# Refining a nanobody against a bacterial YcfA family protein

The nanobody in this tutorial covers a patch of a bacterial YcfA family protein formed by helices, neighbouring loops and a little strand. The surface mixes charged glutamates and lysines with nonpolar alanines and leucines and exposed backbone.

Target sequence: MSPRLPNITAKEAASAFAKAGFKLVGQRGSHARMKNAEGVQIVIPMHTGDIKRPLLKAAIKQAGLTETEFRKLL

Starting nanobody: QVQLQESGGGLVQAGGSLRLSCKASGIILRRYLTTWYRQAPGKERELVALITSAGYISTVDSVKGRFTISRDNVQNTVYLEMNNLKPEDTAVYYCNAKRLGLSIEYWGQGTQVTVSS

Modelled complex:
């Protein structure tokens, strides 16, 4: 059984994705876009408070990470 | 043909040291997330340490301060330096390489580490 993802803020998520090689490339409203060297994009909702878990899980999957790997970048 | 080849395992007394190597052919490890996993008999495979393509390093708490992951881009090899080994570190250690954002993942065959008390 994989460890459960903690509740985290958008800033904490963005920091973890930066460690994975994603960089901020734009923002539309409250949604930030990050892109890696391969051109893969992810979207992070930058609302105050914790990111809703389904949105976080979708971003992790789109980045090509397991939840366990992502947790280790927090 | 992509291949990850682990080496450096063996039998060592508690308190001893080993250095595991994961040498890749057919891919350039600098472009990959490289992770060491281990699996003890009767247990699930668990993450031990990782190094991202960007060079970020993380290790699990149970080995922090004892294990160090590193990458040599010239030799296309990722290492796991294991110090102050304990019997509970006994496991098969696996190298995994994943290309983030793509559905591309490779596994090595594993190398046995046995730590006697």
């Amino acid at each position: 059984m994989s460890p459960r993802l903690p509740n985290i803020t958008a800033k904490e998520a963005a920091s973890a994705f930066a460690k994975a090689g994603f960089k901020l490339v734009g923002q539309r409203g409250s949604h930030a876009r990050m892109k890696n060297a391969e051109g893969v994009q992810i979207v992070i909702p930058m609302h105050t408070g914790d990111i809703k878990r389904p949105l976080l899980k979708a971003a992790i999957k789109q980045a090509g990470l397991t939840e366990t790997e992502f947790r280790k970048l927090l | 043909q992509v291949q990850l080849q682990e080496s450096g395992g063996g039998l060592v007394q508690a308190g001893g040291s080993l250095r595991l190597s994961c040498k890749a052919s057919g891919i350039i490890l600098r472009r990959y997330l490289t992770t060491w996993y281990r699996q003890a008999p009767g247990k699930e495979r668990e993450l031990v340490a990782l190094i991202t393509s960007a060079g970020y390093i993380s290790t699990v708490d149970s080995v922090k301060g004892r294990f160090t992951i590193s990458r040599d881009n010239v030799q296309n090899t990722v290492y796991l330096e294991m110090n102050n080994l304990k019997p509970e570190d006994t496991a098969v250690y696996y190298c995994n390489a994943k290309r983030l954002g793509l559905s591309i993942e490779y596994w090595g065959q594993g190398t046995q580490v046995t730590v006697s008390s």

Numbering runs sequentially along each chain and follows no antibody scheme. All structures and binding outcomes here are computed predictions, not measurements.

At the start, the binder's CDR2 lies against target K19, A20 and K72. Binder L33 in CDR1, framework Y37 and L47, and K98 in CDR3 gather around target E69, while CDR3 also reaches target N36, E38 and L65. Each design makes replacements in the running best, initially this starting nanobody.

## Design 1

Relative to the running best, R to F at position 99 with L to I at position 100 makes the predicted interaction far weaker. In the starting CDR3, R99 forms a salt bridge with target E38, and L100 rests against target A20 and L65. The variant cannot be placed reliably on the target. Losing the charge and reshaping the leucine are both plausible causes.

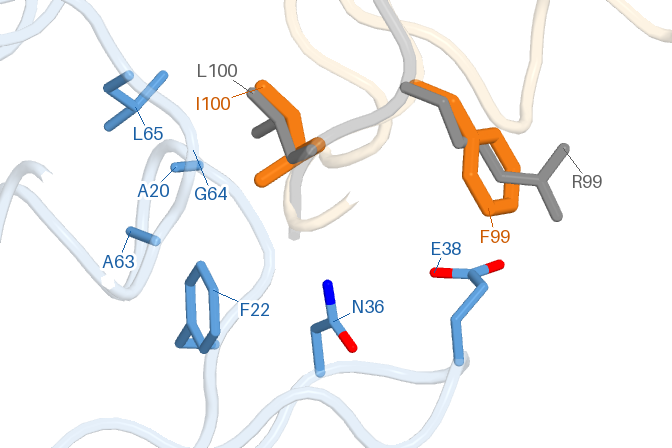
R to F at position 99 and L to I at position 100, with old side chains gray, new ones orange, and target residues, including A20, E38 and L65, blue. These views use one predicted model apiece and draw its polar contacts as dashes; some don't hold up in repeat predictions, and the text doesn't count them.

## Design 2

With S to F at position 53, the complex is predicted to hold together far less tightly than the running best. This CDR2 serine only grazes target A20, and the variant has no dependable binding arrangement. A bulky ring may simply not fit there.

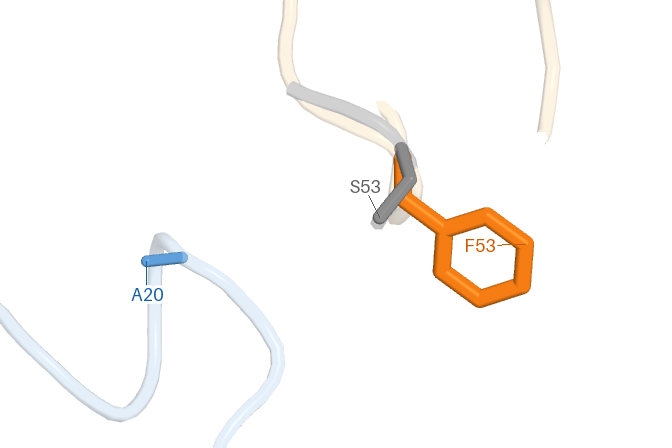
S to F at position 53 beside target A20, with the variant overlaid on the earlier design's pose.

## Design 3

In the variant with Y to M at position 32, A to E at position 54 and L to R at position 102, predicted binding is stronger than in the running best. In CDR2, E54 settles against target K19 and G21, which alanine only brushes. In CDR3, R102 makes a salt bridge with target E38, where leucine has no lasting contact. Binder K98 also gains a hydrogen bond to the backbone of target G64, while CDR1 position 32 has no steady contact either way.

Complementary charge is a likely explanation, though no replacement is tested alone. All three carry forward into the new running best.

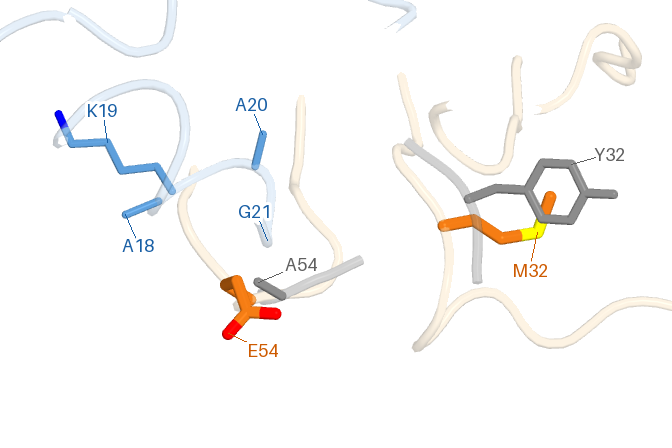
A to E at position 54 and Y to M at position 32, with target A18 through G21.

## Design 4

Should T to S at position 52 and L to P at position 100 be adopted, the target is expected to be held far more weakly. In CDR2, serine keeps the hydrogen bond to the backbone of target K19 but loses threonine's packing against target K19 and A20. Proline retains contact with target N36 and L65 but leaves A20, and binder L50 slips off target E69. The hydrogen bonds at both positions survive, which suggests that the lost packing matters.

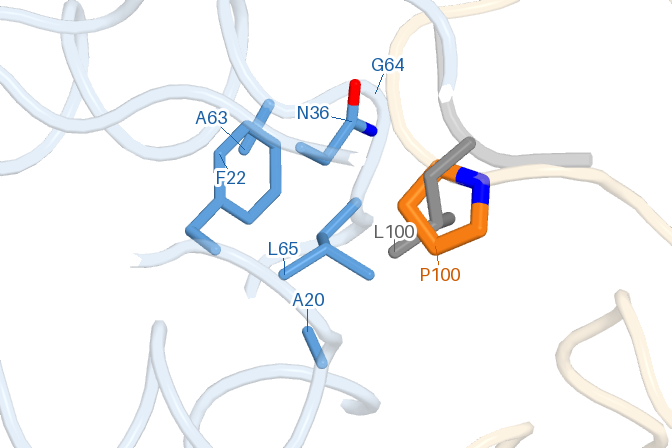
L to P at position 100, with target residues including A20, N36 and L65.

## Design 5

Compared with the running best, Y to W at position 56 with G to T at position 101 weakens the modelled interaction. In CDR2, tryptophan keeps tyrosine's contacts with target K19 and L73 and adds a hydrogen bond to the backbone of target K72. In CDR3, threonine presses against target E38 and V40, where glycine makes only glancing contacts. However, binder R99 loses its packing against target E38, and binder L100 leaves target A20. The new contacts may displace more useful ones.

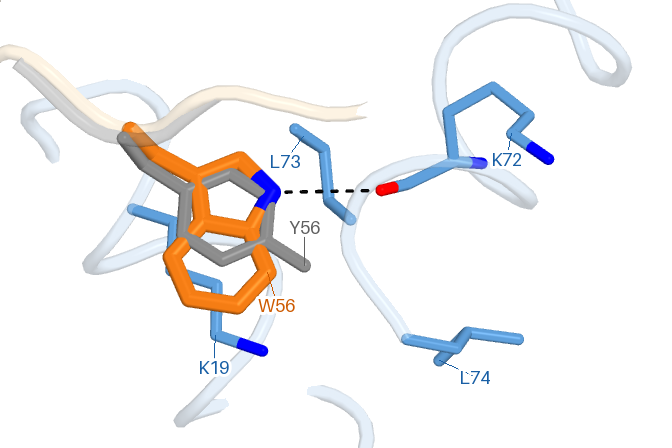
Y to W at position 56, with target K19, K72, L73 and L74.

## Design 6

The complex carrying L to F at position 50, S to R at position 53 and Y to E at position 56 is predicted to be far looser than the running best. Before these CDR2 replacements, L50 lies against target E69 and K72, and Y56 against target K19 and L73. Afterwards no trustworthy placement emerges. Bulk at position 53 is again a suspect, but either of the other replacements could be responsible.

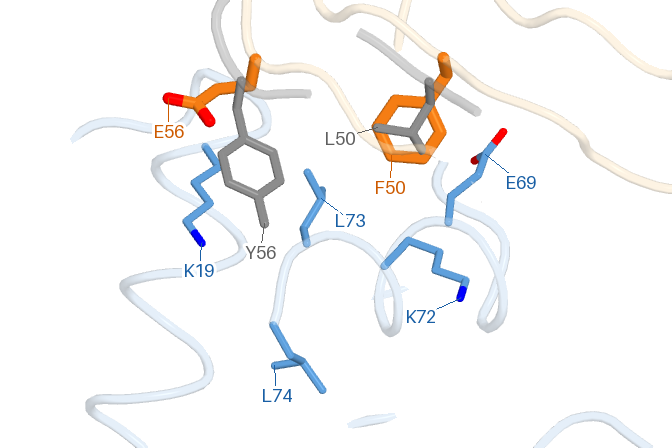
L to F at position 50 and Y to E at position 56, with target residues including K19, E69, K72 and L73.

## Design 7

In the variant with L to D at position 100, the computed bond with the target is far weaker than in the running best. The backbone hydrogen bond to target N36 remains, but packing against target A20 and L65 disappears. CDR2 loosens too, as T52 loses its packing with target A20 and E54 with target K19. This lone replacement suggests that the nonpolar patch suits leucine, whereas a carboxylate pays heavily for leaving water.

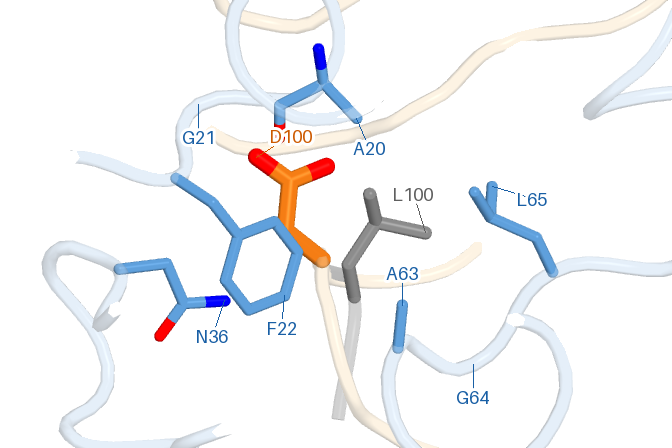
L to D at position 100, with target residues including A20, F22, N36 and L65.

## Design 8

Should L to H at position 33 be adopted, the predicted hold on the target becomes far weaker. The CDR1 leucine sits snugly against target E69, while histidine only skims target L65 and E69. Binder L50 also loses its contact with that glutamate. A charged residue still has a nonpolar stem, and leucine probably fits against it better than a flat, polar ring does.

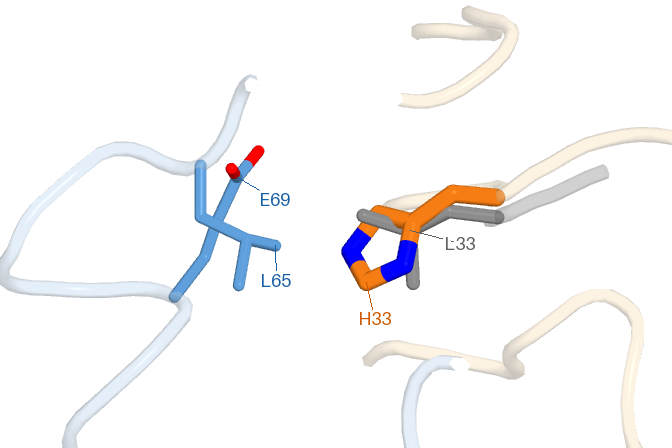
L to H at position 33, with target L65 and E69.

## Design 9

Relative to the running best, E to W at position 54, R to Y at position 99 and R to W at position 102 make the predicted interaction far weaker. Binder W54 still meets target K19 and exchanges target G21 for A18. In CDR3, the arginines' salt bridges to target E38 give way to faint aromatic contacts. Large rings seem a poor substitute for positive charge there, although position 54 may contribute.

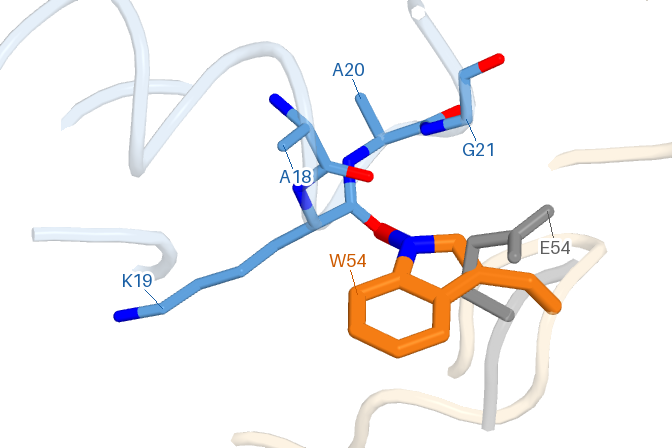
E to W at position 54, with target A18 through G21.

## Design 10

With E to Q at position 105, the complex is predicted to bind more tightly than the running best. Neither residue at this CDR3 position touches the target consistently, so contacts do not explain the gain. Removing a negative charge might help a loop that approaches target E38 and E69. Q105 joins the running best.

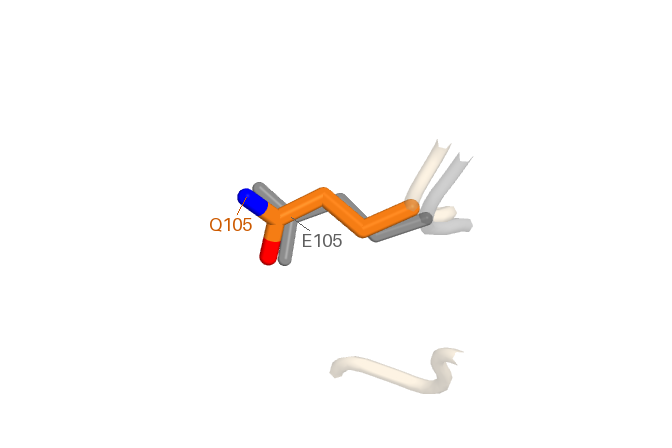
E to Q at position 105, with no target residue near enough to draw.

## Design 11

In the variant with T to N at position 35, Y to Q at position 56 and T to I at position 59, modelled binding is far weaker than in the running best. In CDR1, N35 gains a hydrogen bond to target E69, and framework V60 reaches target K72. In CDR2, however, Q56 lacks tyrosine's contact with target L73, and I59 loses a backbone hydrogen bond to target K72. Binder L47, L50 and T52 also shed packing, and these scattered losses appear to outweigh the gains.

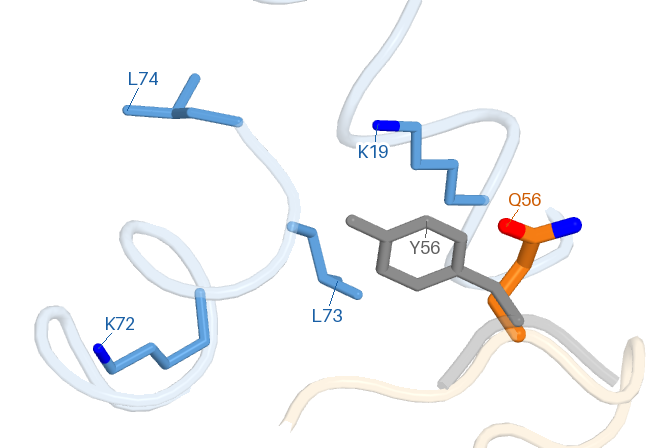
Y to Q at position 56, with target K19, K72, L73 and L74.

## Design 12

Should E to G at position 54, Y to W at position 56 and G to H at position 101 be adopted, the target is expected to be held far more weakly. Glycine gives up target K19 and G21, and tryptophan keeps target K19 but misses L73. Histidine engages target E38 and V40, while binder R99 loses packing against that glutamate, as in design 5. Binder L47 and L50 also leave target E69, and new contacts with target K72 and G64 seem not to compensate. A side chain at position 101 may be crowding its neighbours.

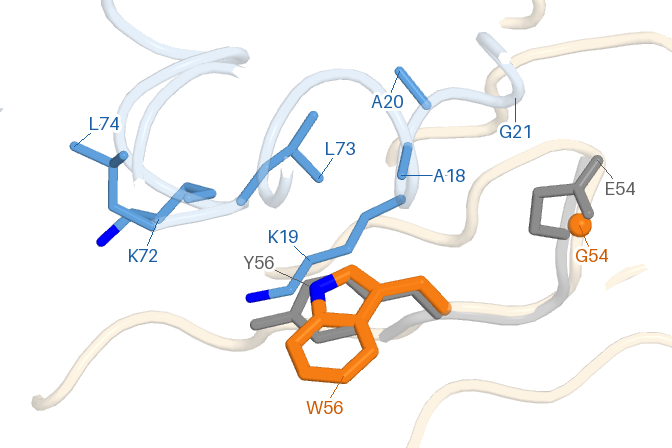
Y to W at position 56 and E to G at position 54, with target residues including K19, G21 and L73.

## Design 13

Against the running best, Y to V at position 56 makes the computed interaction weaker. Valine still touches target K19 but no longer reaches target L73. With nothing else replaced, this suggests that tyrosine's long ring is useful because it spans both residues.

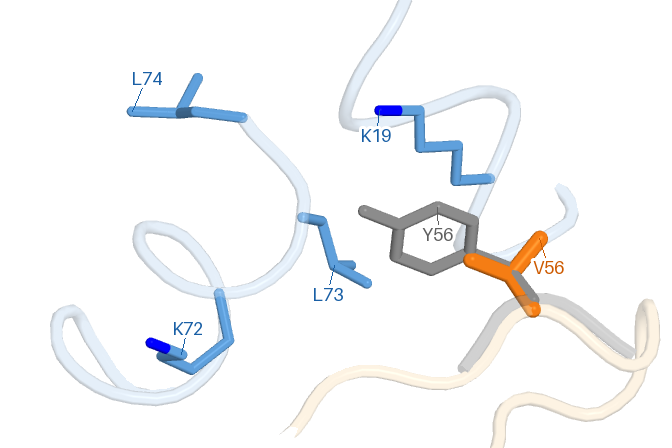
Y to V at position 56, with target K19, K72, L73 and L74.

## Design 14

The complex carrying E to L at position 54 and R to S at position 99 is predicted to bind less tightly than the running best. Leucine keeps target G21 but loses K19, and serine offers target E38 a hydrogen bond in place of a salt bridge. Binder R102 also loses its salt bridge, and binder L100 its backbone hydrogen bond to target N36. Both replacements remove a charge that complements the target, so either may contribute.

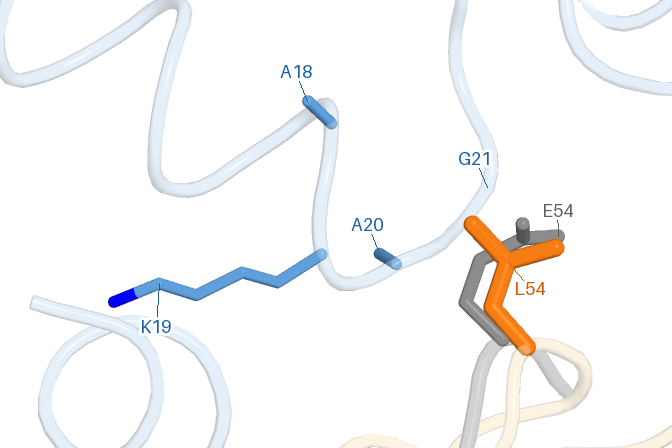
E to L at position 54, with target A18 through G21.

## Design 15

In the variant with G to A at position 55, predicted binding is about as strong as in the running best. Neither residue at this CDR2 position makes lasting contact with the target, so the added methyl group seems to be tolerated without benefit. The running best keeps its glycine.

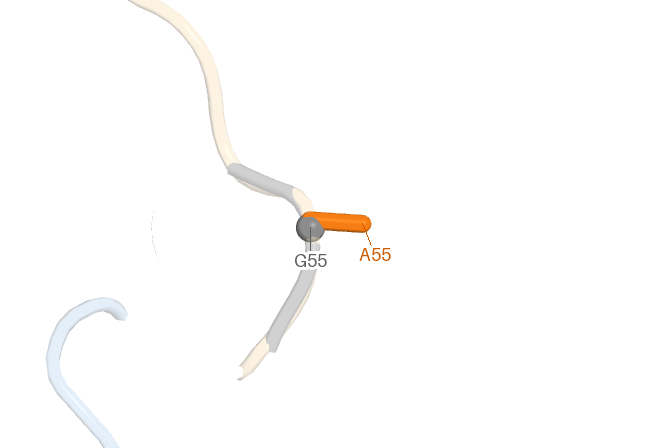
G to A at position 55, with no target residue near enough to draw.

## Design 16

Should L to I at position 50 and Y to N at position 56 be adopted, the modelled hold on the target weakens. Isoleucine keeps target E69 but loses K72. Asparagine stays against target K19 and hydrogen bonds to its backbone, but gives up target L73, which binder T52 now touches. Reduced reach at both positions is a plausible cause.

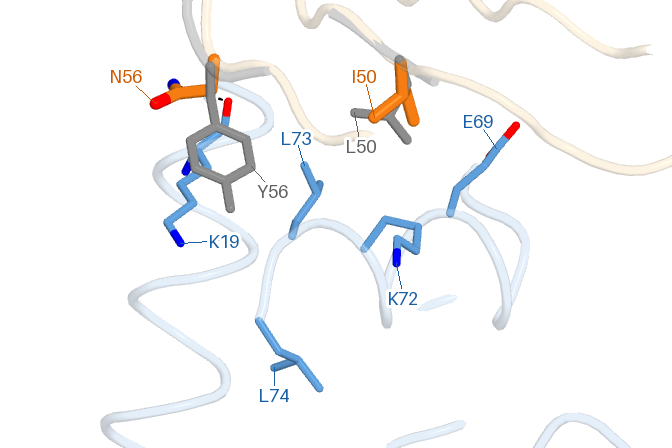
Y to N at position 56 and L to I at position 50, with target residues including K19, E69, K72 and L73.

## Design 17

Relative to the running best, G to A at position 55 with I to P at position 57 makes the predicted interaction stronger. Neither CDR2 position engages the target steadily before or after, so contacts offer no explanation. Since the alanine alone changes little in design 15, the gain appears to need the proline, which may stiffen the loop around binder Y56 by itself or with the alanine. Both replacements enter the running best.

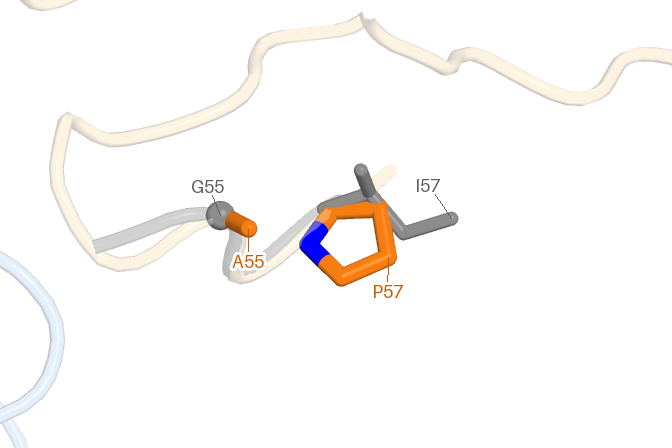
G to A at position 55 and I to P at position 57, with no target residue near enough to draw.

## Design 18

With Y to N at position 56 and L to F at position 100, the complex is predicted to be far looser than the running best. Beforehand, binder Y56 spans target K19 and L73, and binder L100 meets target L65 and N36. The variant's placement is too uncertain to read contacts from. Asparagine may be too short for its site, and phenylalanine too large for the other.

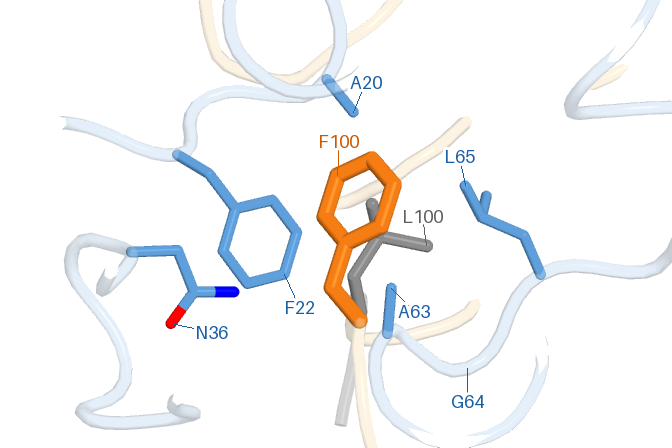
L to F at position 100, with target residues including A20, F22, N36 and L65.

## What the predictions favor

The overall best is design 17, predicted to bind far more strongly than the starting nanobody. It carries the new residues M32, E54, A55, P57, R102 and Q105.

Final sequence: QVQLQESGGGLVQAGGSLRLSCKASGIILRRMLTTWYRQAPGKERELVALITSEAYPSTVDSVKGRFTISRDNVQNTVYLEMNNLKPEDTAVYYCNAKRLGRSIQYWGQGTQVTVSS

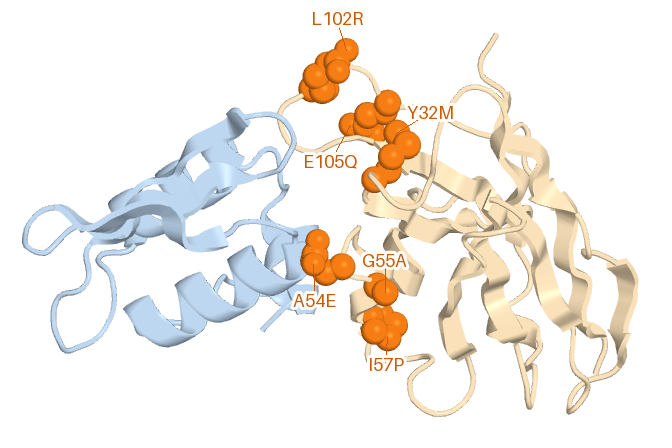
The whole final complex, with the target pale blue, the binder pale orange and side chains that differ from the start as orange spheres.

The predictions favor a binder that matches this target's charges. In CDR3, K98 pairs with target E69, and R99 and R102 pair with target E38, while a neutral glutamine is preferred to glutamate at position 105. In CDR2, acidic E54 lies against target K19.

They also favor closely fitted packing: binder L100 against target L65, binder L33 and L50 against target E69, and binder Y56 across target K19 and L73. Binder T52, S58 and T59 add hydrogen bonds at target K19 and K72. Away from direct contact, CDR2 benefits from A55 and P57 together.

The clearest things to avoid, each tested alone, are aspartate at binder position 100, histidine at 33, a bulky phenylalanine at 53 and a short valine at 56. Combined replacements argue more tentatively against removing the CDR3 arginines or enlarging G101. On this surface, the predictions do not reward a new hydrogen bond that comes at the cost of existing packing or charge pairing.